The target here is Sensor protein from Enterobacteriaceae, and the sequence below may be only one domain of it.

Target: MAIGLSQIISTQLEVSRAEQLREMANKAELRALQSKINPHFLFNALNAISSSIRLNPDTARQLIFNLSRYLRYNIELKDDEQIDIKRELYQIKDYIAIEQARFGDKLTVIYDIDDDVSCVIPSLLIQPLVENAIVHGIQPCKGKGVVTIGINECGNRVRISVRDTGNGIDPAVVARVEADEMPGNKIGLLNVHHRVKLLYGEGLHIRNLTPGTEIAFYVPITLRRRR

Starting nanobody (both chains are numbered sequentially as shown): QVQLVETGGGLVQAGGSLRLSCAASGNISPSILIGWFRQAPGKQRELVAAIPPEKELIYADSVKGRFTISRDNTKGSVYLQMNSLKPEDTAVYYCAAVEPGETGINRTYWGRGTQVTVSS

Computed backbone of the complex, before any changes:
């Protein structure tokens, strides 16, 4: 698995003009794979593994397993595939284990997940919110931070939330989300906002906390048969 | 299975004080106790105070200066001293713990909560 992804990343190198039509098809396929995997995260994960090999070999092995499962999940998912929220949550936990190794004691992640909540969502609705909280909420702070991932029953819906104790979200980002601005490649939150709004009728709810930020959205609850 | 037990809740008049205590039962390290959350009726559970493994403490701005979180590693307990209580502090208070996992995946545990009611 890791060899295939490494080759995909390396094929972003320049390519010959001789096969322009084939190159266009290959680039489209590579871009689809790249949109499933954040290259900055991949390089950071590989650096954390490399740094651990001599001094913390058990940690390096754990990170390899976390990365392998993360890559398998992202590569094997089909576009628009609906999945059990617990499967995305397990994926998020692998991502967090790797980020935890990067940030050490600076980052604490808490899961506030109601028992027996069931819903089906497209993949990669939650992970961009978690990445936002860690990379943009906690990483710029001088001190330690807490990220809380909530999956809670709220009336006839499931509320999915990510809270951080960081410095707060950039007001310009909030304004762009509230204006329903079309996403570019630079802001993952706009993409999630539009996907959630298209699927469920309302987009992301963003609150500045003191301290930090909460980003939340709602999905319909999947009914469970009683015993 | 890990159980977290909160004690010290109750009814108190505005301006009063309470001290909450959280201990983990079962054979787990007390150092995994992270902090306190609260949930008022009709609201979402929110962070009140956290004491990550190092000493940098995190407080919600609404409680800064009034609440103090502390840890007693010899007893394996985390405490929340709540002074100058306001009716807005009325909520169920929960402690939380994070246990390191064998595959690098941590587990979060929640207590059953203790009611704090502040009358005006």

Everything said below about structure or binding was inferred by computation, and none of it was observed in an experiment.

The first mutant, p.Pro53Lys/p.Val98Leu/p.Gly104Tyr, was far less likely to bind than the starting design, by the model. All three binder residues had only grazed the target: Pro53 in CDR2 touched Thr108, Val98 in CDR3 touched Thr108, Val109 and Ile110, and Gly104 in CDR3 sat by the helix residues Gln62, Asn66 and Ala97. The mutant gave no placement that could be trusted. Each new side chain is larger than the old one, so crowding is a possible reason, but the changes can't be separated. The starting design remained the template.

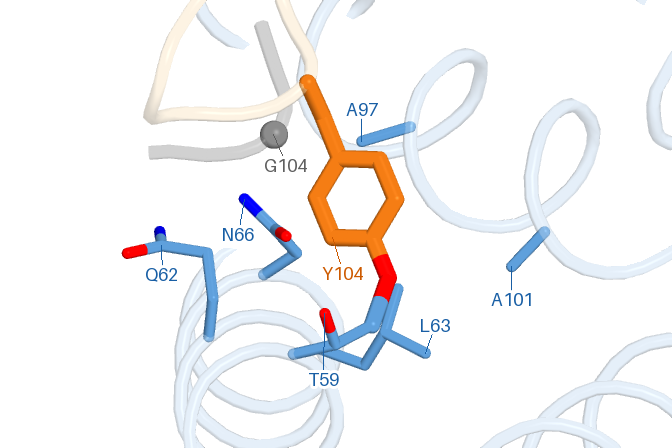
Close-up of p.Gly104Tyr, with the old side chain in gray, the new one in orange and target residues in blue, including Gln62, Asn66 and Ala97. The close-ups each come from a single predicted structure, whose polar contacts are dashed; the text goes by what most predictions agree on, which may be fewer bonds.

Next was p.Ile34Ser/p.Ala96Thr/p.Ile105Val, which came out level with the template in silico. Ile34 in CDR1 had packed against the target's Thr108 and Ile110, and Ser34 lost that contact. Residue 96 brushed Ile110 either way, while Val105 in CDR3 kept Lys93 and added Ala97. Elsewhere, Leu33 and Val98 gained packing on Thr108 and Asn106 gained a hydrogen bond to Gln100, but Ile58 lost Gly145 and the backbone of Thr103 lost its hydrogen bond to Asn66. Gains and losses probably offset each other. None of these changes was kept.

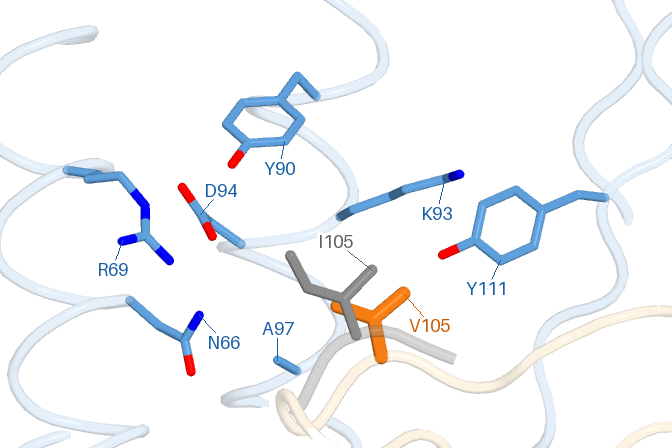
Close-up of p.Ile105Val near the target's Lys93, Asp94 and Ala97.

The mutant p.Asn106Phe was strongly disfavored by the calculation. Asn106, in CDR3, had made only light contact with the target's Gln100 and Tyr111. Phe106 is bulkier and no longer polar, and with it the model couldn't settle on a reliable pose. That leaves no new contacts to explain the drop, so the template stood.

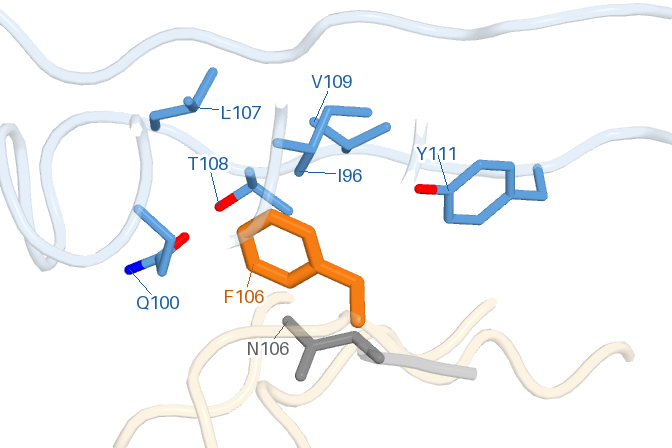
Close-up of p.Asn106Phe with the target's Gln100, Thr108, Val109 and Tyr111.

With p.Ile58Met, the design badly underperformed the template in silico. Ile58, in CDR2, had packed on the target's Gly145 and Thr165. Methionine is also hydrophobic, so the size of the fall is surprising, and without a dependable pose the contacts don't account for it. Ile58 stayed.

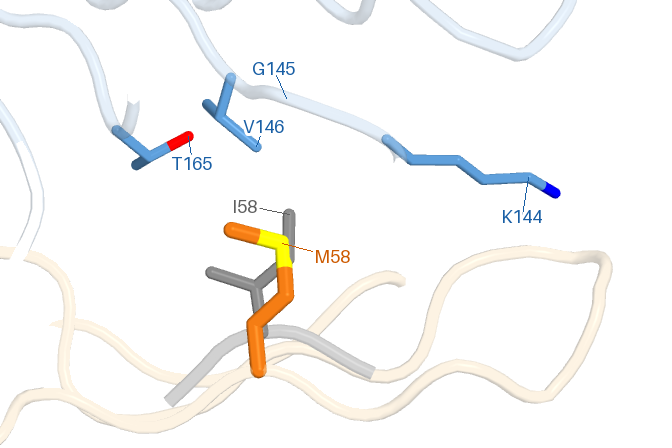
Close-up of p.Ile58Met with the target's Lys144, Gly145, Val146 and Thr165.

Then came p.Leu33Phe/p.Glu54Gly/p.Asn106Phe, which was more likely to bind than the template, by the model. Leu33 in CDR1 had no steady contact, whereas Phe33 packed on the target's Thr108, Ile110 and Val146. Phe106 now lay against Ile96, Gln100, Thr108 and Val109. Gly54 gave up Glu54's salt bridge with Lys144, but also its like charge near Asp105. Next door, Pro53 packed on Asp105 and its backbone hydrogen-bonded to Lys144. Ile58 and Thr103 lost contacts. The two aromatic rings probably added useful hydrophobic contact, though the trio can't be split, and p.Asn106Phe had failed by itself. All three changes went into the new template.

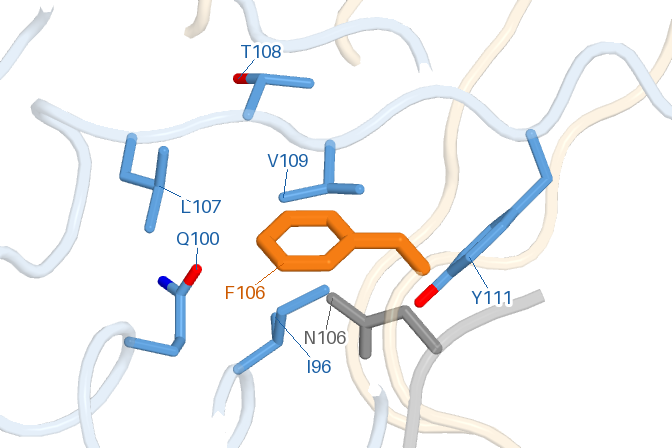
Close-up of p.Asn106Phe in the triple mutant, with the target's Ile96, Gln100, Thr108 and Val109.

On that template, p.Phe33Leu/p.Gly54Glu/p.Ile105Pro was much less likely to bind, by the model. The first two changes restored starting residues, which put Phe33's packing on Thr108, Ile110 and Val146 at risk. Ile105 had no steady contact in this template. The pose was not trustworthy. Proline restricts the backbone, which may have hurt the CDR3 loop, but no single change can be blamed. The template was unchanged.

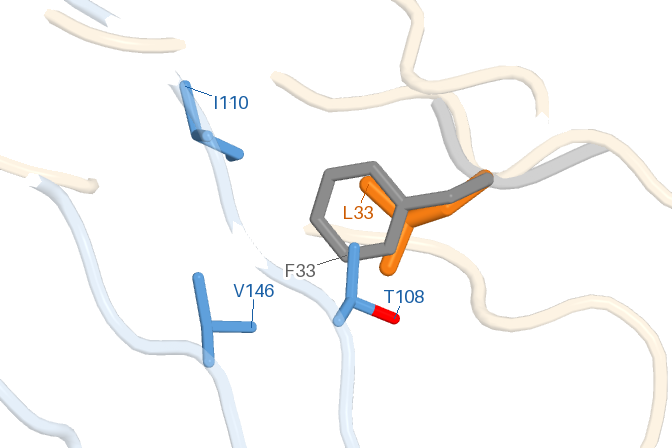
Close-up of p.Phe33Leu, laid onto the earlier design's pose, with the target's Thr108, Ile110 and Val146.

The mutant p.Gly54Val/p.Tyr59Leu/p.Phe106Arg was also heavily disfavored by the calculation. Gly54 and Tyr59, both in CDR2, had only skimmed Lys144 and Pro211, while Phe106 packed on the target's Ile96, Gln100, Thr108 and Val109. Arg106 would put a positive charge where an aromatic ring had been, a plausible cost beside Ile96 and Val109. The three effects remain tangled, no firm pose emerged, and nothing was carried over.

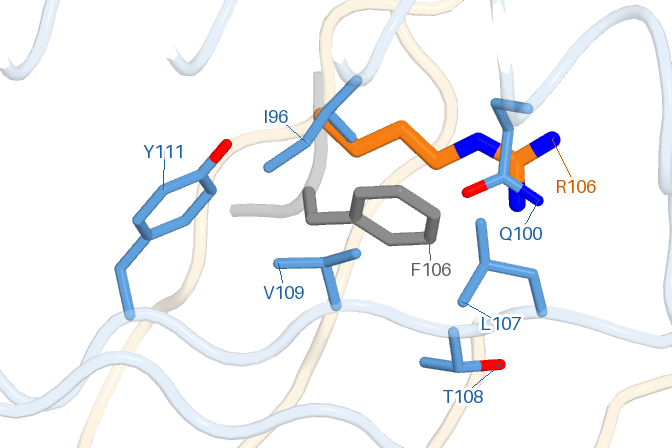
Close-up of p.Phe106Arg with the target's Ile96, Gln100, Thr108 and Val109.

Retested on the newer template, p.Ile58Met was neither favored nor disfavored by the calculation. Ile58 had packed on Lys144 alone; Met58 reached Lys144, Val146 and Thr165, and Phe106 picked up Leu107. The longer, flexible side chain probably explains the wider reach, yet the extra contacts brought no predicted gain. The template kept Ile58.

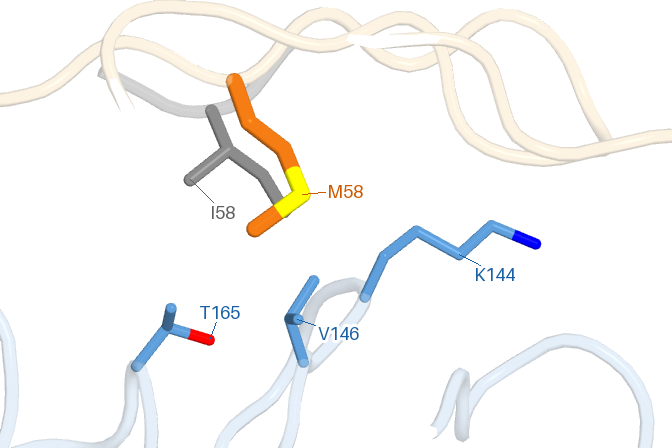
Close-up of p.Ile58Met with the target's Lys144, Val146 and Thr165.

The mutant p.Pro52Ser/p.Tyr59Arg/p.Val98Arg fell far behind the template in silico. Pro52 had packed on the target's Lys144, Tyr59 had grazed Pro211, and Val98 had packed on Thr108 and Ile110. No convincing pose came back. Arg98 swaps a compact hydrophobic group for a long charged one, which may suit Ile110 poorly, but the blame can't be divided among the three. All were dropped.

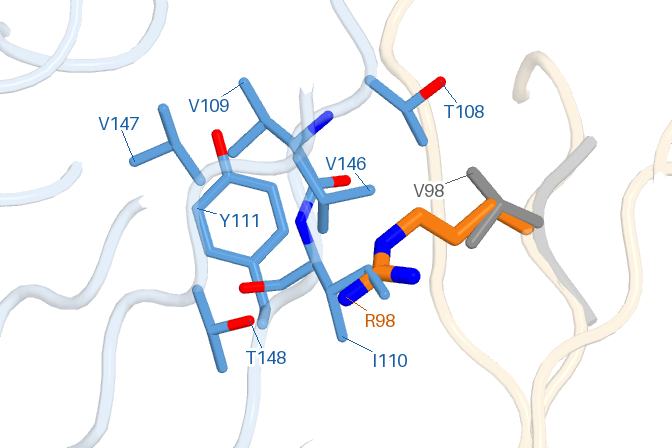
Close-up of p.Val98Arg, laid onto the earlier design's pose, with the target's Thr108, Val109 and Ile110.

A single change, p.Gly54Asn, was far less likely to bind, by the model. Asn54 touched Lys144 as lightly as Gly54 had. The differences were nearby: Pro53 lost its backbone hydrogen bond to Lys144 and Glu56 lost its packing on Gly143, while Thr103 gained packing on Ala97. Glycine is small and flexible, so any side chain here may disturb the CDR2 loop. Gly54 stayed in the template.

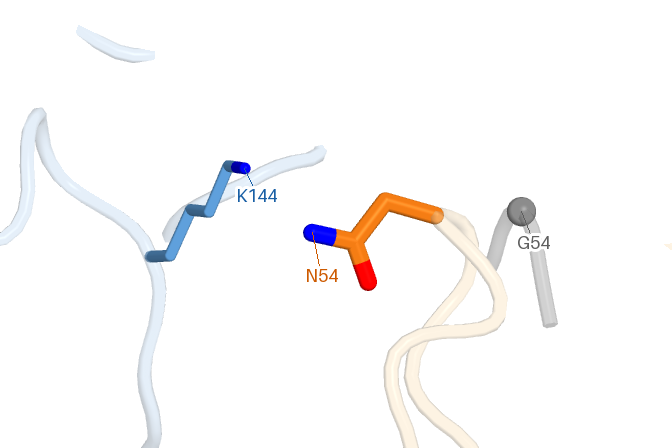
Close-up of p.Gly54Asn beside the target's Lys144.

The mutant p.Ile105His outperformed the template in silico. Ile105 had no steady contact, but His105 packed on the target's Tyr90 and Lys93 and hydrogen-bonded to Asp94. A polar aromatic side chain probably suits this helix surface better than a purely hydrophobic one. His105 joined the template.

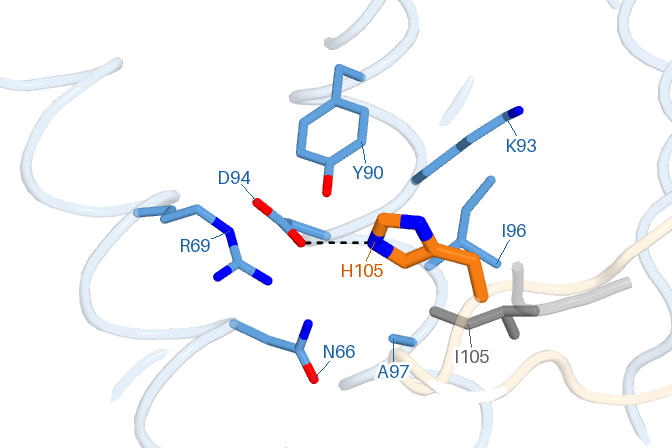
Close-up of p.Ile105His with the target's Tyr90, Lys93 and Asp94.

Tested alone, p.Pro52Ser was severely disfavored by the calculation. Pro52 had packed on the target's Lys144, and with Ser52 the model lost any reliable placement. Serine is smaller and lacks proline's rigidity, so both the contact and the loop's shape may have suffered. Pro52 was retained.

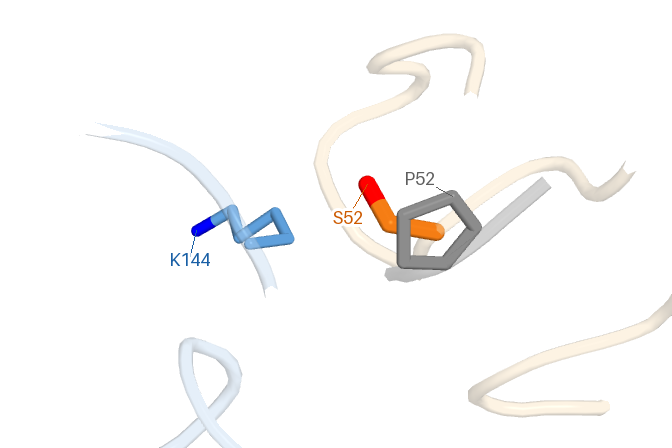
Close-up of p.Pro52Ser beside the target's Lys144.

With p.Val98Ala, the mutant was far more likely to bind than the template, by the model. Val98 had packed on the target's Thr108 and Ile110; Ala98 only brushed Thr108, Val109 and Ile110. Meanwhile the binder's own Thr108 gained packing on Ile110. Trimming the side chain may have let the rest of CDR3 sit better, since direct contact at 98 went down. Ala98 entered the template.

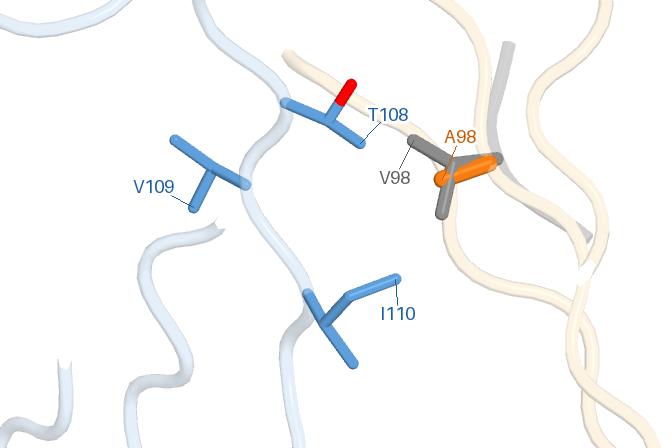
Close-up of p.Val98Ala with the target's Thr108, Val109 and Ile110.

The mutant p.Phe33Asp greatly underperformed the template in silico. Phe33 had packed on the target's Thr108, Ile110 and Val146, and no credible pose survived its loss. A negative charge is a poor replacement for an aromatic ring beside Ile110 and Val146, which is the likely reason. Phe33 remained.

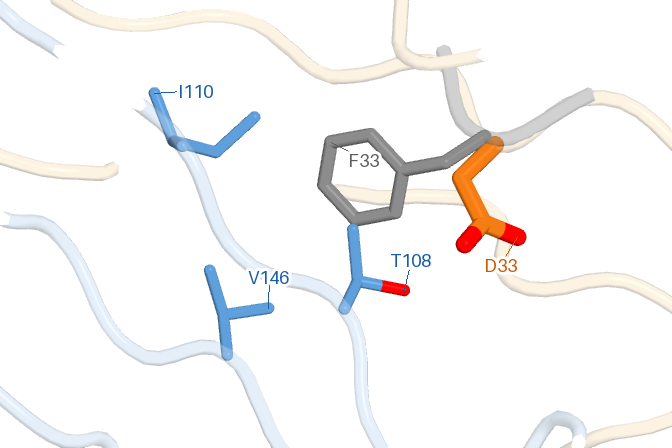
Close-up of p.Phe33Asp, laid onto the earlier design's pose, with the target's Thr108, Ile110 and Val146.

For p.Pro100Gln, the calculation showed no real preference either way. Pro100, in CDR3, had only grazed the target's Gln100. The binder's new Gln100 packed on that residue and hydrogen-bonded to it, as two polar amides can, but this gave no predicted advantage. Pro100 stayed.

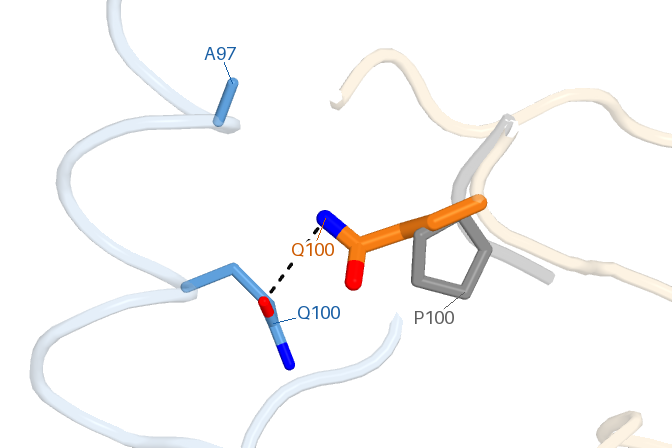
Close-up of p.Pro100Gln with the target's Ala97 and Gln100.

The mutant p.Pro53Gly was about as likely to bind as the template, by the model. Gly53 kept the backbone hydrogen bond to Lys144 but lost Pro53's packing on Asp105, as expected without a side chain. Leu47, Ile58 and His105 also lost contacts, with Val146, Lys144 and Asp94 respectively. Why those losses cost nothing overall isn't clear from the contacts. Pro53 was kept.

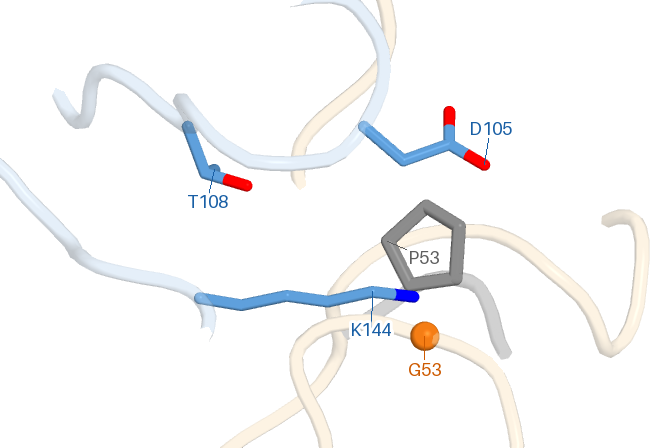
Close-up of p.Pro53Gly with the target's Asp105, Thr108 and Lys144.

The overall best was therefore the template carrying p.Leu33Phe/p.Glu54Gly/p.Val98Ala/p.Ile105His/p.Asn106Phe, predicted to be far more likely to bind than the starting design.

Final nanobody: QVQLVETGGGLVQAGGSLRLSCAASGNISPSIFIGWFRQAPGKQRELVAAIPPGKELIYADSVKGRFTISRDNTKGSVYLQMNSLKPEDTAVYYCAAAEPGETGHFRTYWGRGTQVTVSS

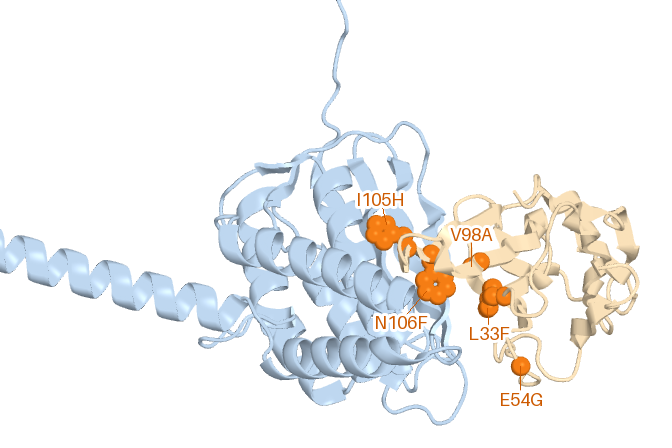
The whole final complex, with the target in pale blue, the binder in pale orange and the side chains that differ from the start as orange spheres.

As for what this target wants from a binder, the predictions favor an aromatic residue at binder position 33, against the target's Thr108, Ile110 and Val146; aspartate there was strongly disfavored. Phe106 covers Ile96, Gln100, Thr108 and Val109, but it was favored only alongside p.Leu33Phe and p.Glu54Gly, so its value seems to depend on context. At 105, a polar aromatic such as histidine suits Tyr90, Lys93 and Asp94. At 98, small is best: alanine beat valine, and the mutants with leucine or arginine failed, though always with other changes present.

In CDR2, the predictions favor keeping Pro52 against Lys144 and leaving 54 as glycine. Asparagine at 54 was costly by itself, while valine and a return to glutamate failed only in combinations. Positions 53, 58 and 100 tolerated the single swaps tried on the later templates, so they look like poor places to seek large gains. Arg45, which forms a salt bridge with the target's Asp112, and the binder's Thr108, whose side chain hydrogen-bonds to the backbone of Tyr111, were never varied; keeping them is sensible but untested. Above all, avoid putting charge into the hydrophobic contacts around Ile110 and Val146, and don't assume that more contacts mean a better prediction.